The binder, a nanobody, covers a surface built mostly of beta strands on a secreted protein from Pseudomonadota. Aliphatic and aromatic side chains form a hydrophobic patch there, with charged residues nearby.

Target sequence: MRILPSLVLAAGLLSGSAAWADPVPADKMDYVGNWQGKDMQLSLSKEGKVEYKRGRPNDQVNLSIDLKGFKGNNFEAGVAFVRTTFVVSKPPHREDGKWKMTVDGVELTRAD

Starting nanobody: QLQLQESGPGLVKPSETLSLTCTVSGGSITTAMYLWSWIRQPPGKGLEWIGHIDHVGDTNYNPSLKNRVTISVDTSKNQFSLKLSSVTAADTAVYYCARTDMFTGKITSRGQGTLVTVSS

In silico complex, binder last:
Amino acid sequence: MRILPSLVLAAGLLSGSAAWADPVPADKMDYVGNWQGKDMQLSLSKEGKVEYKRGRPNDQVNLSIDLKGFKGNNFEAGVAFVRTTFVVSKPPHREDGKWKMTVDGVELTRAD
Amino acid sequence: QLQLQESGPGLVKPSETLSLTCTVSGGSITTAMYLWSWIRQPPGKGLEWIGHIDHVGDTNYNPSLKNRVTISVDTSKNQFSLKLSSVTAADTAVYYCARTDMFTGKITSRGQGTLVTVSS
Repeated sequence: MRILPSLVLAAGLLSGSAAWADPVPADKMDYVGNWQGKDMQLSLSKEGKVEYKRGRPNDQVNLSIDLKGFKGNNFEAGVAFVRTTFVVSKPPHREDGKWKMTVDGVELTRAD
Repeated sequence: QLQLQESGPGLVKPSETLSLTCTVSGGSITTAMYLWSWIRQPPGKGLEWIGHIDHVGDTNYNPSLKNRVTISVDTSKNQFSLKLSSVTAADTAVYYCARTDMFTGKITSRGQGTLVTVSS
């Protein structure tokens, strides 16, 4: 049984947002793993946790966010109702003995 | 360093379309968590949000302007743009492009601004 994200709407400070990551669907399991590319690290767990690092040291993004689902090869992730899209132009595939995919224009290699 | 630079004509005739481009350097427009925003400041007035776009092309516009505004992104050129149609003297302002953190709503980087004057 999948636990759906909770939304807390209240006057005052009784509110909090809790969202559960959606597990990676069976047909997307090749996306799971630790991926490395030029100025980008992307980690996806089977439970749907996304760790994302991007950029040069002096303007680096560091996100720990939850998978919200797939649309075709692309996936969305975020916190509560705020989400960003990861554009996957080349989904996970084997190339020269390595797992590769291209996310937001960056070629990534899976470290396994 | 991430830099944003506005470019486009500084003078636009009434009823025509104001067109600006923001070039992003020192970082990628495709970095997750960011919204690419246009804001303006008319002479003697406060800042007015025009709208924003993310790297997949999803937009949100100021309701008071939305019928006249188009914001576009070209990730291959690391650029985003503003078109504002049917301009009047009320659209005279300094126009800024900006990078906004989608989670906090804060501007994380802003261009120097470019004055656009609407005049015959």

Numbering runs sequentially along each chain and follows no antibody scheme. Every structure and outcome here is computed, and none is measured. Each mutant is made from the running best, initially the starting nanobody, and compared with it.

Q: Is the binder change M33F, in CDR1, a predicted gain, a loss, or neutral for binding?

A: A large loss. Met33 rests against target Val61 and Leu63, whereas the mutant cannot be placed reliably, leaving no contacts to explain the result.

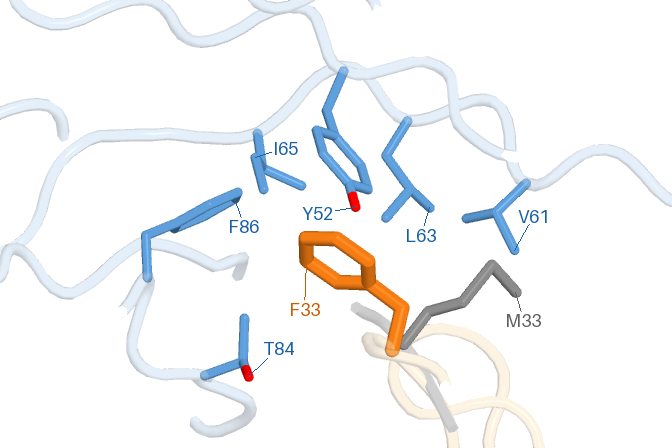
M33F near target Val61, Leu63 and Phe86, with the old side chain gray, the new one orange and target residues blue. In every panel, a dashed line is a polar contact in that particular model; the text counts only contacts that most of the models share.

Q: Does H55F, in CDR2, sacrifice predicted binding strength?

A: Yes, a great deal. His55 hydrogen-bonds to the target's Asp104 and Thr85 backbone. A phenyl ring cannot make these bonds, which may be why the mutant has no dependable pose.

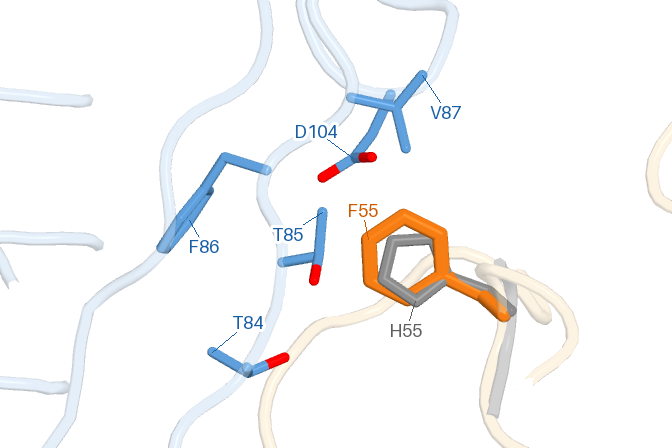
H55F laid onto the earlier pose, near target Thr85 and Asp104.

Q: In what direction, if any, would R99Y, in CDR3, move predicted binding?

A: Sharply downward. Arg99 forms a salt bridge with target Asp59. Tyrosine lacks the charge for that, and the mutant's placement is uncertain.

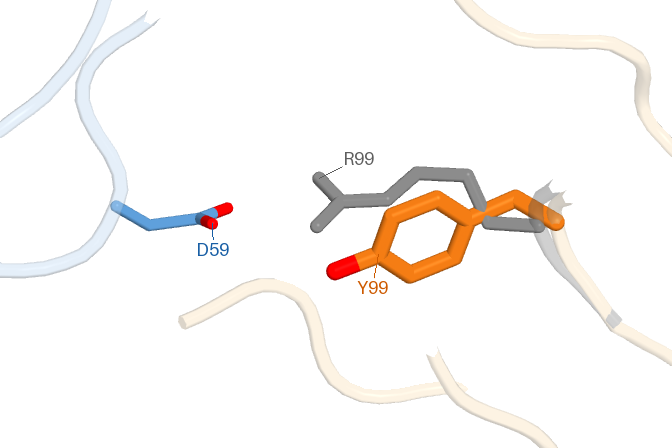
R99Y laid onto the earlier pose, beside target Asp59.

Q: Do G26H and M33F together, both in CDR1, compromise modelled recognition of the target?

A: No, it improves greatly, and both changes enter the running best. Where methionine touches target Val61 and Leu63, Phe33 spreads across Leu63, Ile65, Gly78, Val82, Arg83, Thr84 and Phe86, while binder Ala32 leaves Thr84. The ring appears to fill the hydrophobic patch. Yet M33F alone fares badly, so His26 matters in this pairing. Neither it nor glycine touches the target consistently, and the contacts do not reveal why it helps.

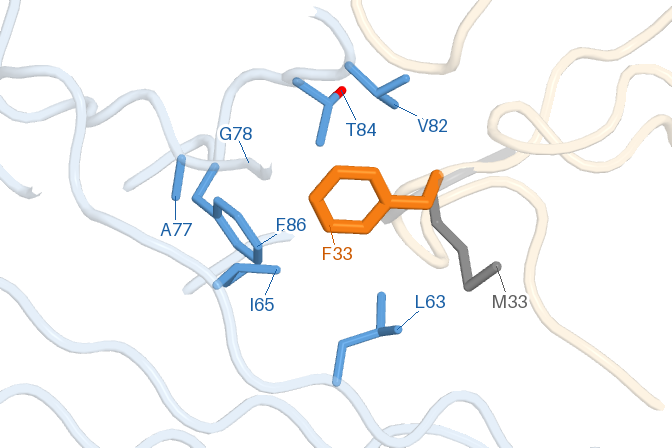
M33F among target Leu63, Ile65, Val82, Thr84 and Phe86.

Q: Would you label T31I with F33L, in CDR1, a gain, a loss, or neutral for predicted binding?

A: A large loss. Ile31 keeps target Arg54 but drops Val61, and Leu33 retains only Leu63 and Thr84 of the ring's partners. Binder Ala32 also loses its backbone hydrogen bond to target Tyr52. Leucine may underfill the patch, though either change could be responsible.

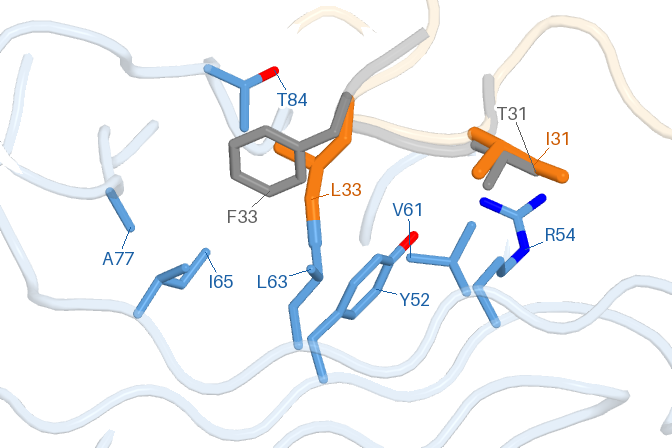
T31I and F33L near target Arg54, Val61, Leu63 and Thr84.

Q: Is binding strength expected to suffer from Y34E in CDR1 plus F103P in CDR3?

A: Yes, severely. Tyr34 lies against target Val61, and Phe103 against Leu63, Val79 and Val82. The mutant finds no reliable pose. A charge beside valine and a proline in place of a broad ring are both plausible causes.

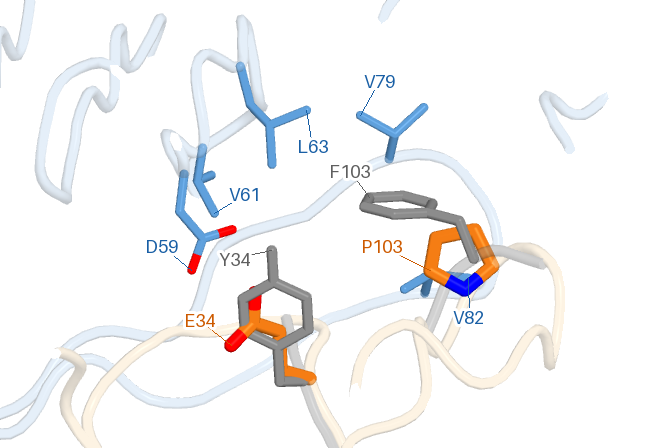
Y34E and F103P laid onto the earlier pose, near target Val61, Leu63 and Val82.

Q: Which way, if any, would H55Y with F103E move computed binding?

A: Far downward, with no trustworthy pose. Tyrosine may not fit where His55 bonds to target Thr85 and Asp104, and glutamate brings charge to the nonpolar partners of binder Phe103. The two effects cannot be separated.

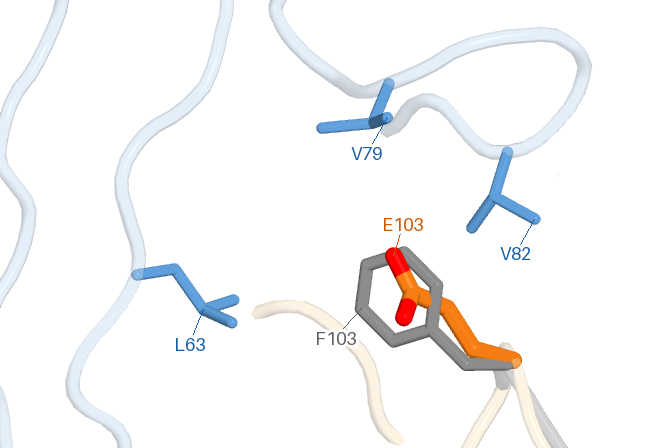
F103E laid onto the earlier pose, near target Leu63, Val79 and Val82.

Q: Does A32V in CDR1, combined with F103I, compromise predicted recognition?

A: Yes, badly. Val32 adds contact with target Thr84, and its backbone bond moves from Tyr52 to Arg54. Ile103 keeps target Leu63 but loses Val79 and Val82. Binder Ser28 and Thr30 give up their hydrogen bonds to target Arg54, which binder Tyr34 now engages. Both the rearranged bonding and the reduced hydrophobic cover may contribute.

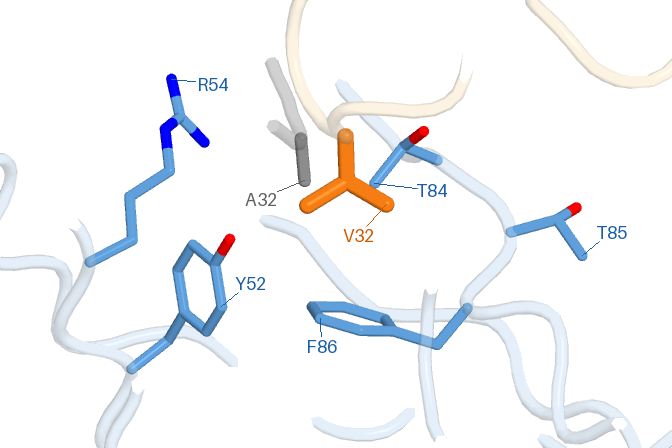
A32V near target Tyr52, Arg54, Thr84 and Phe86.

Q: Gain, loss, or neutral: what is the binding prediction for F33I?

A: A large loss. Ile33 reaches only target Val61 and Leu63, and the pose shifts. Binder Ala32 moves from target Tyr52 to Thr84, binder Thr31 leaves Val61, and binder Phe103 picks up Gly78. Hydrophobicity alone seems insufficient without the ring's reach and shape.

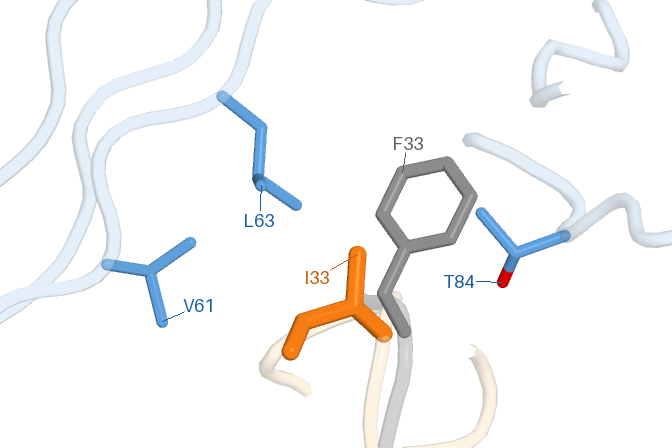
F33I near target Val61, Leu63 and Thr84, with the old binder laid onto the new pose.

Q: Does A32W sacrifice modelled binding strength?

A: Yes, heavily. Ala32 nestles against target Tyr52 and Phe86, with a backbone bond to Tyr52. The mutant has no clear placement, suggesting too little room for an indole.

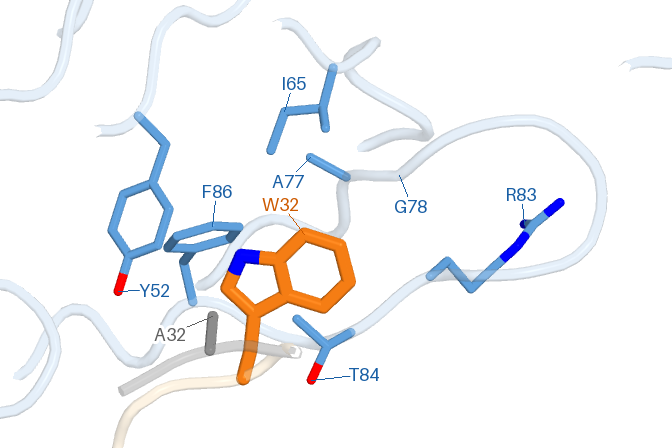
A32W laid onto the earlier pose, near target Tyr52, Thr84 and Phe86.

Q: With His26 and Phe33 in the binder, in what direction, if any, would R99Y move predicted binding?

A: Steeply downward. The change removes the charge that pairs with target Asp59, and again no reliable pose emerges.

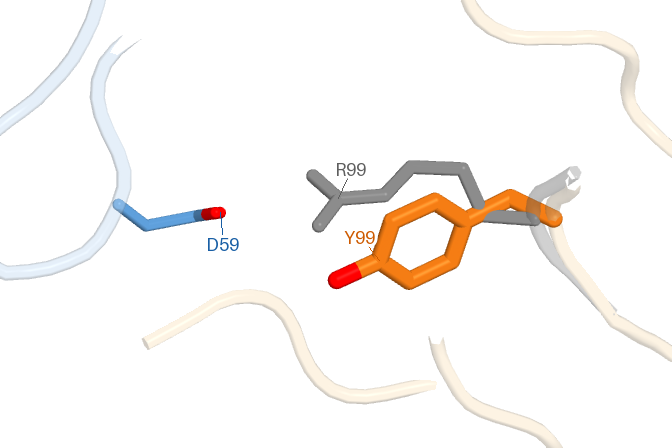
R99Y overlaid on the earlier pose, next to target Asp59.

Q: Does T30S, in CDR1, compromise computed recognition?

A: Yes, greatly. Ser30 keeps the backbone bond to target Arg54 and still touches Asp104, but loses threonine's further hydrogen bonds to Arg54 and the Asp104 backbone. Binder Ser28 and Ala32 lose their bonds to target Arg54 and Tyr52, and binder Thr31 leaves Val61. Threonine's methyl group probably helps orient both its hydroxyl and the surrounding loop.

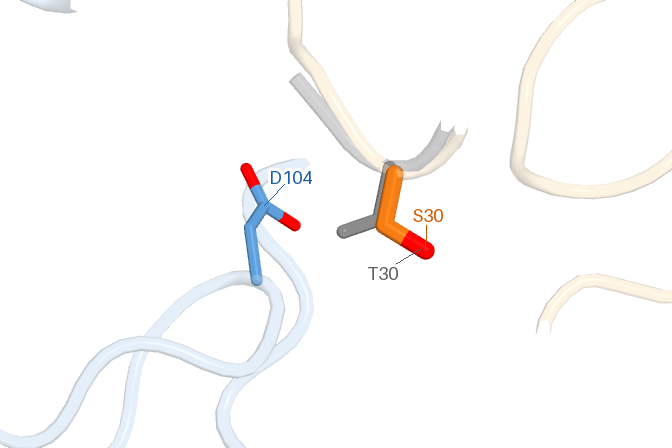
T30S beside target Asp104, with the old binder laid onto the new pose.

Q: Is S28W with F33K, both in CDR1, a gain, a loss, or neutral for expected binding?

A: A large loss. Trp28 leans on target Arg54 where serine hydrogen-bonds, and Lys33 touches only Val61 and Leu63. Binder Thr30 loses backbone-mediated bonds to target Arg54 and Asp104, and binder Arg99 loses its salt bridge. Lysine's charge likely suits the patch poorly, but Trp28 may share the blame.

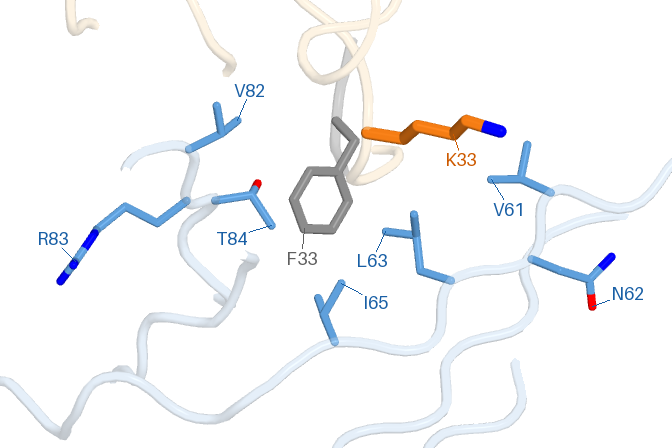
F33K near target Val61, Leu63, Ile65 and Val82.

Q: Does G105R, in CDR3, sacrifice predicted binding strength?

A: No, predicted strength improves, and Arg105 joins the running best. Neither glycine nor arginine makes lasting contact with the target, so the contacts leave this gain unexplained.

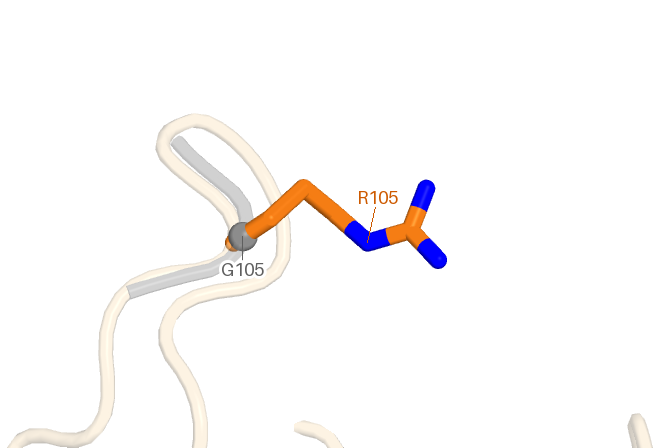
G105R, with no target residue close enough to draw.

Q: Now that the binder carries Arg105, which way, if any, would R99Y move modelled binding?

A: Downward, though less steeply than before. Tyr99 finds no regular partner to replace the salt bridge with target Asp59, and binder Val56 comes away from target Thr85.

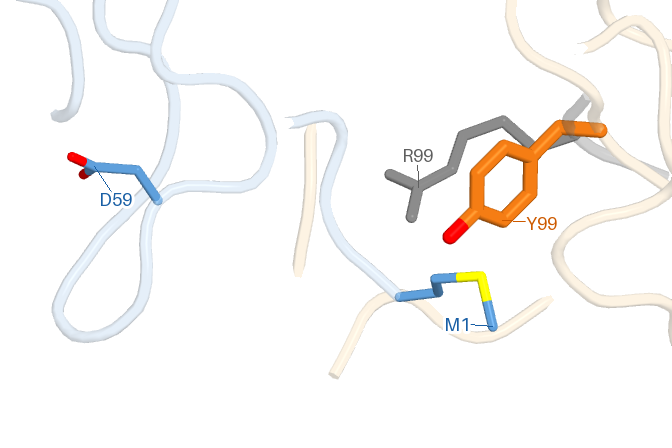
R99Y near target Met1 and Asp59.

Q: Are T31E and R99K together expected to compromise recognition?

A: Yes, severely. Glu31 keeps target Arg54 but loses Val61, Lys99 fails to hold Asp59, and binder Ala32 loses its bond to target Tyr52. Positive charge alone apparently does not secure the Asp59 contact here, although neither change is tested separately.

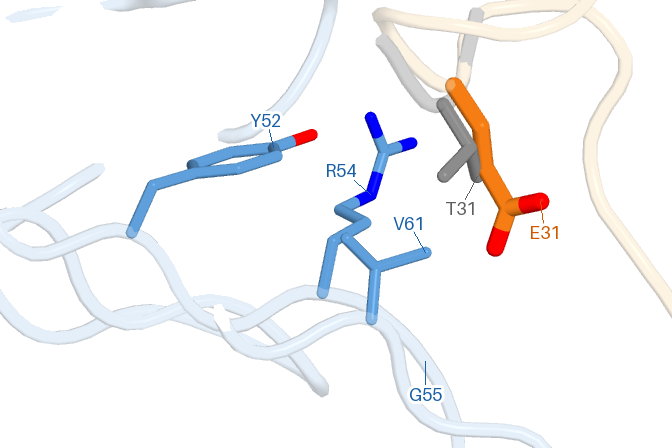
T31E near target Tyr52, Arg54 and Val61.

Q: How would you label A32F for predicted binding: gain, loss, or neutral?

A: A large loss. Binder Ala32 sits against target Tyr52 and Phe86 and bonds to Tyr52 through its backbone, whereas the mutant settles into no dependable pose. As with tryptophan, the aromatic side chain is probably too bulky for the space that alanine occupies.

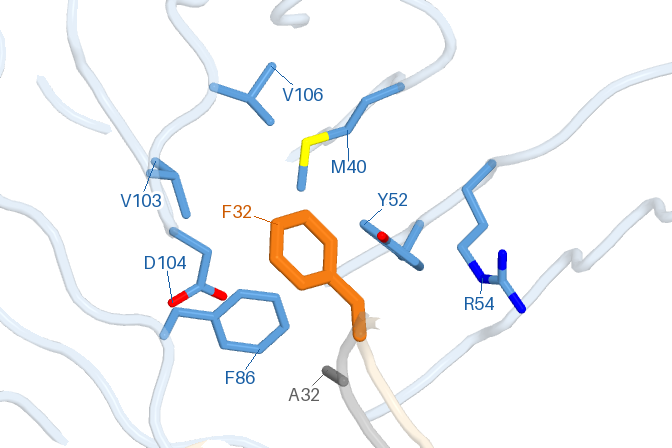
A32F laid onto the earlier pose, near target Tyr52, Arg54 and Phe86.

Q: Does Y34I sacrifice computed binding strength?

A: No, predicted strength improves, and Ile34 enters the running best. Like tyrosine, it touches target Val61, but the pose shifts. Binder Leu2 now meets target Asp59, binder Arg99 trades its salt bridge for a hydrogen bond to the Asp59 backbone, and binder Val56 leaves target Thr85. The smaller hydrophobic side chain may let the nanobody settle more favorably.

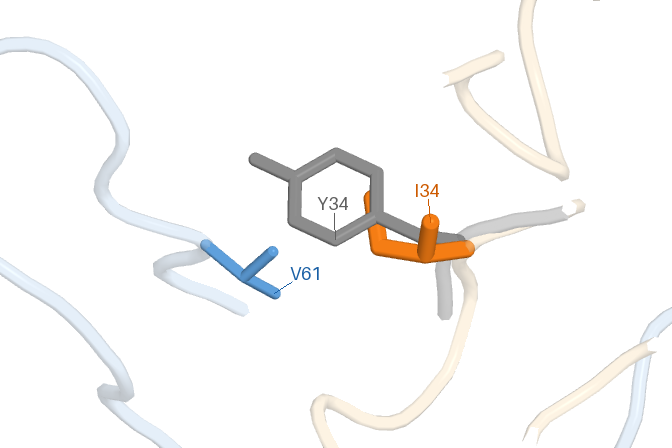
Y34I beside target Val61, with the old binder laid onto the new pose.

Q: In what direction, if any, would I34V, with K106R in CDR3, move predicted binding?

A: In neither direction; it stays about level, and the running best is unchanged. Val34 only grazes target Val61, binder position 106 has no consistent partner before or after, and binder His55 gains contact with target Thr84. Small effects may be cancelling.

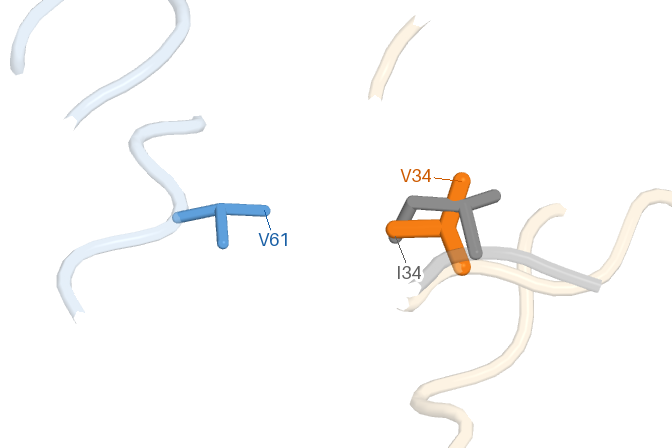
I34V beside target Val61.

The overall best design carries G26H, M33F, Y34I and G105R. It is predicted to bind far better than the start, with a confidently modelled interface.

Its sequence: QLQLQESGPGLVKPSETLSLTCTVSHGSITTAFILWSWIRQPPGKGLEWIGHIDHVGDTNYNPSLKNRVTISVDTSKNQFSLKLSSVTAADTAVYYCARTDMFTRKITSRGQGTLVTVSS

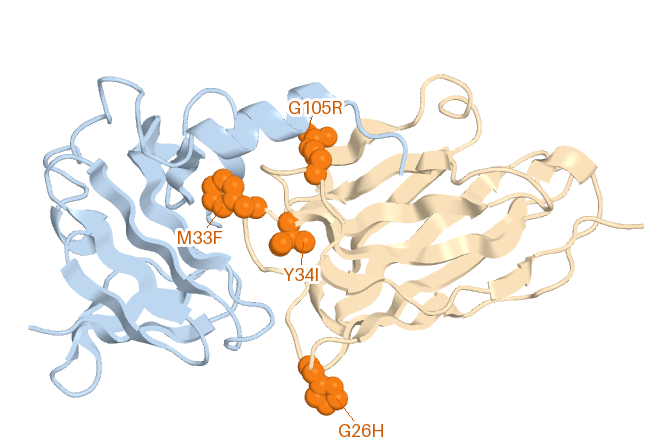
The whole final complex, target pale blue and binder pale orange, with side chains that differ from the start as orange spheres.

What does this target want from a binder? The predictions favor a broad aromatic ring at binder position 33, covering the target patch around Leu63, Ile65, Val82 and Phe86, though Phe33 succeeds only in designs that also carry His26. Binder Met102 and Phe103 extend the hydrophobic cover, and a compact aliphatic residue at 34 suits target Val61.

Around that core, they favor a small Ala32 against target Tyr52, and binder Ser28, Thr30 and His55 supplying hydrogen bonds to the target's Arg54, Asp104 and Thr85, with binder Thr31 resting alongside. Arginine is preferred at binder position 99, where it reaches target Asp59 with or without a salt bridge, and at 105, for reasons the contacts do not show. The predictions argue against aromatic side chains at 32, phenylalanine at 55, tyrosine at 99, serine at 30 and isoleucine at 33. Less certainly, because those changes come in pairs, they also disfavor charges facing the hydrophobic patch.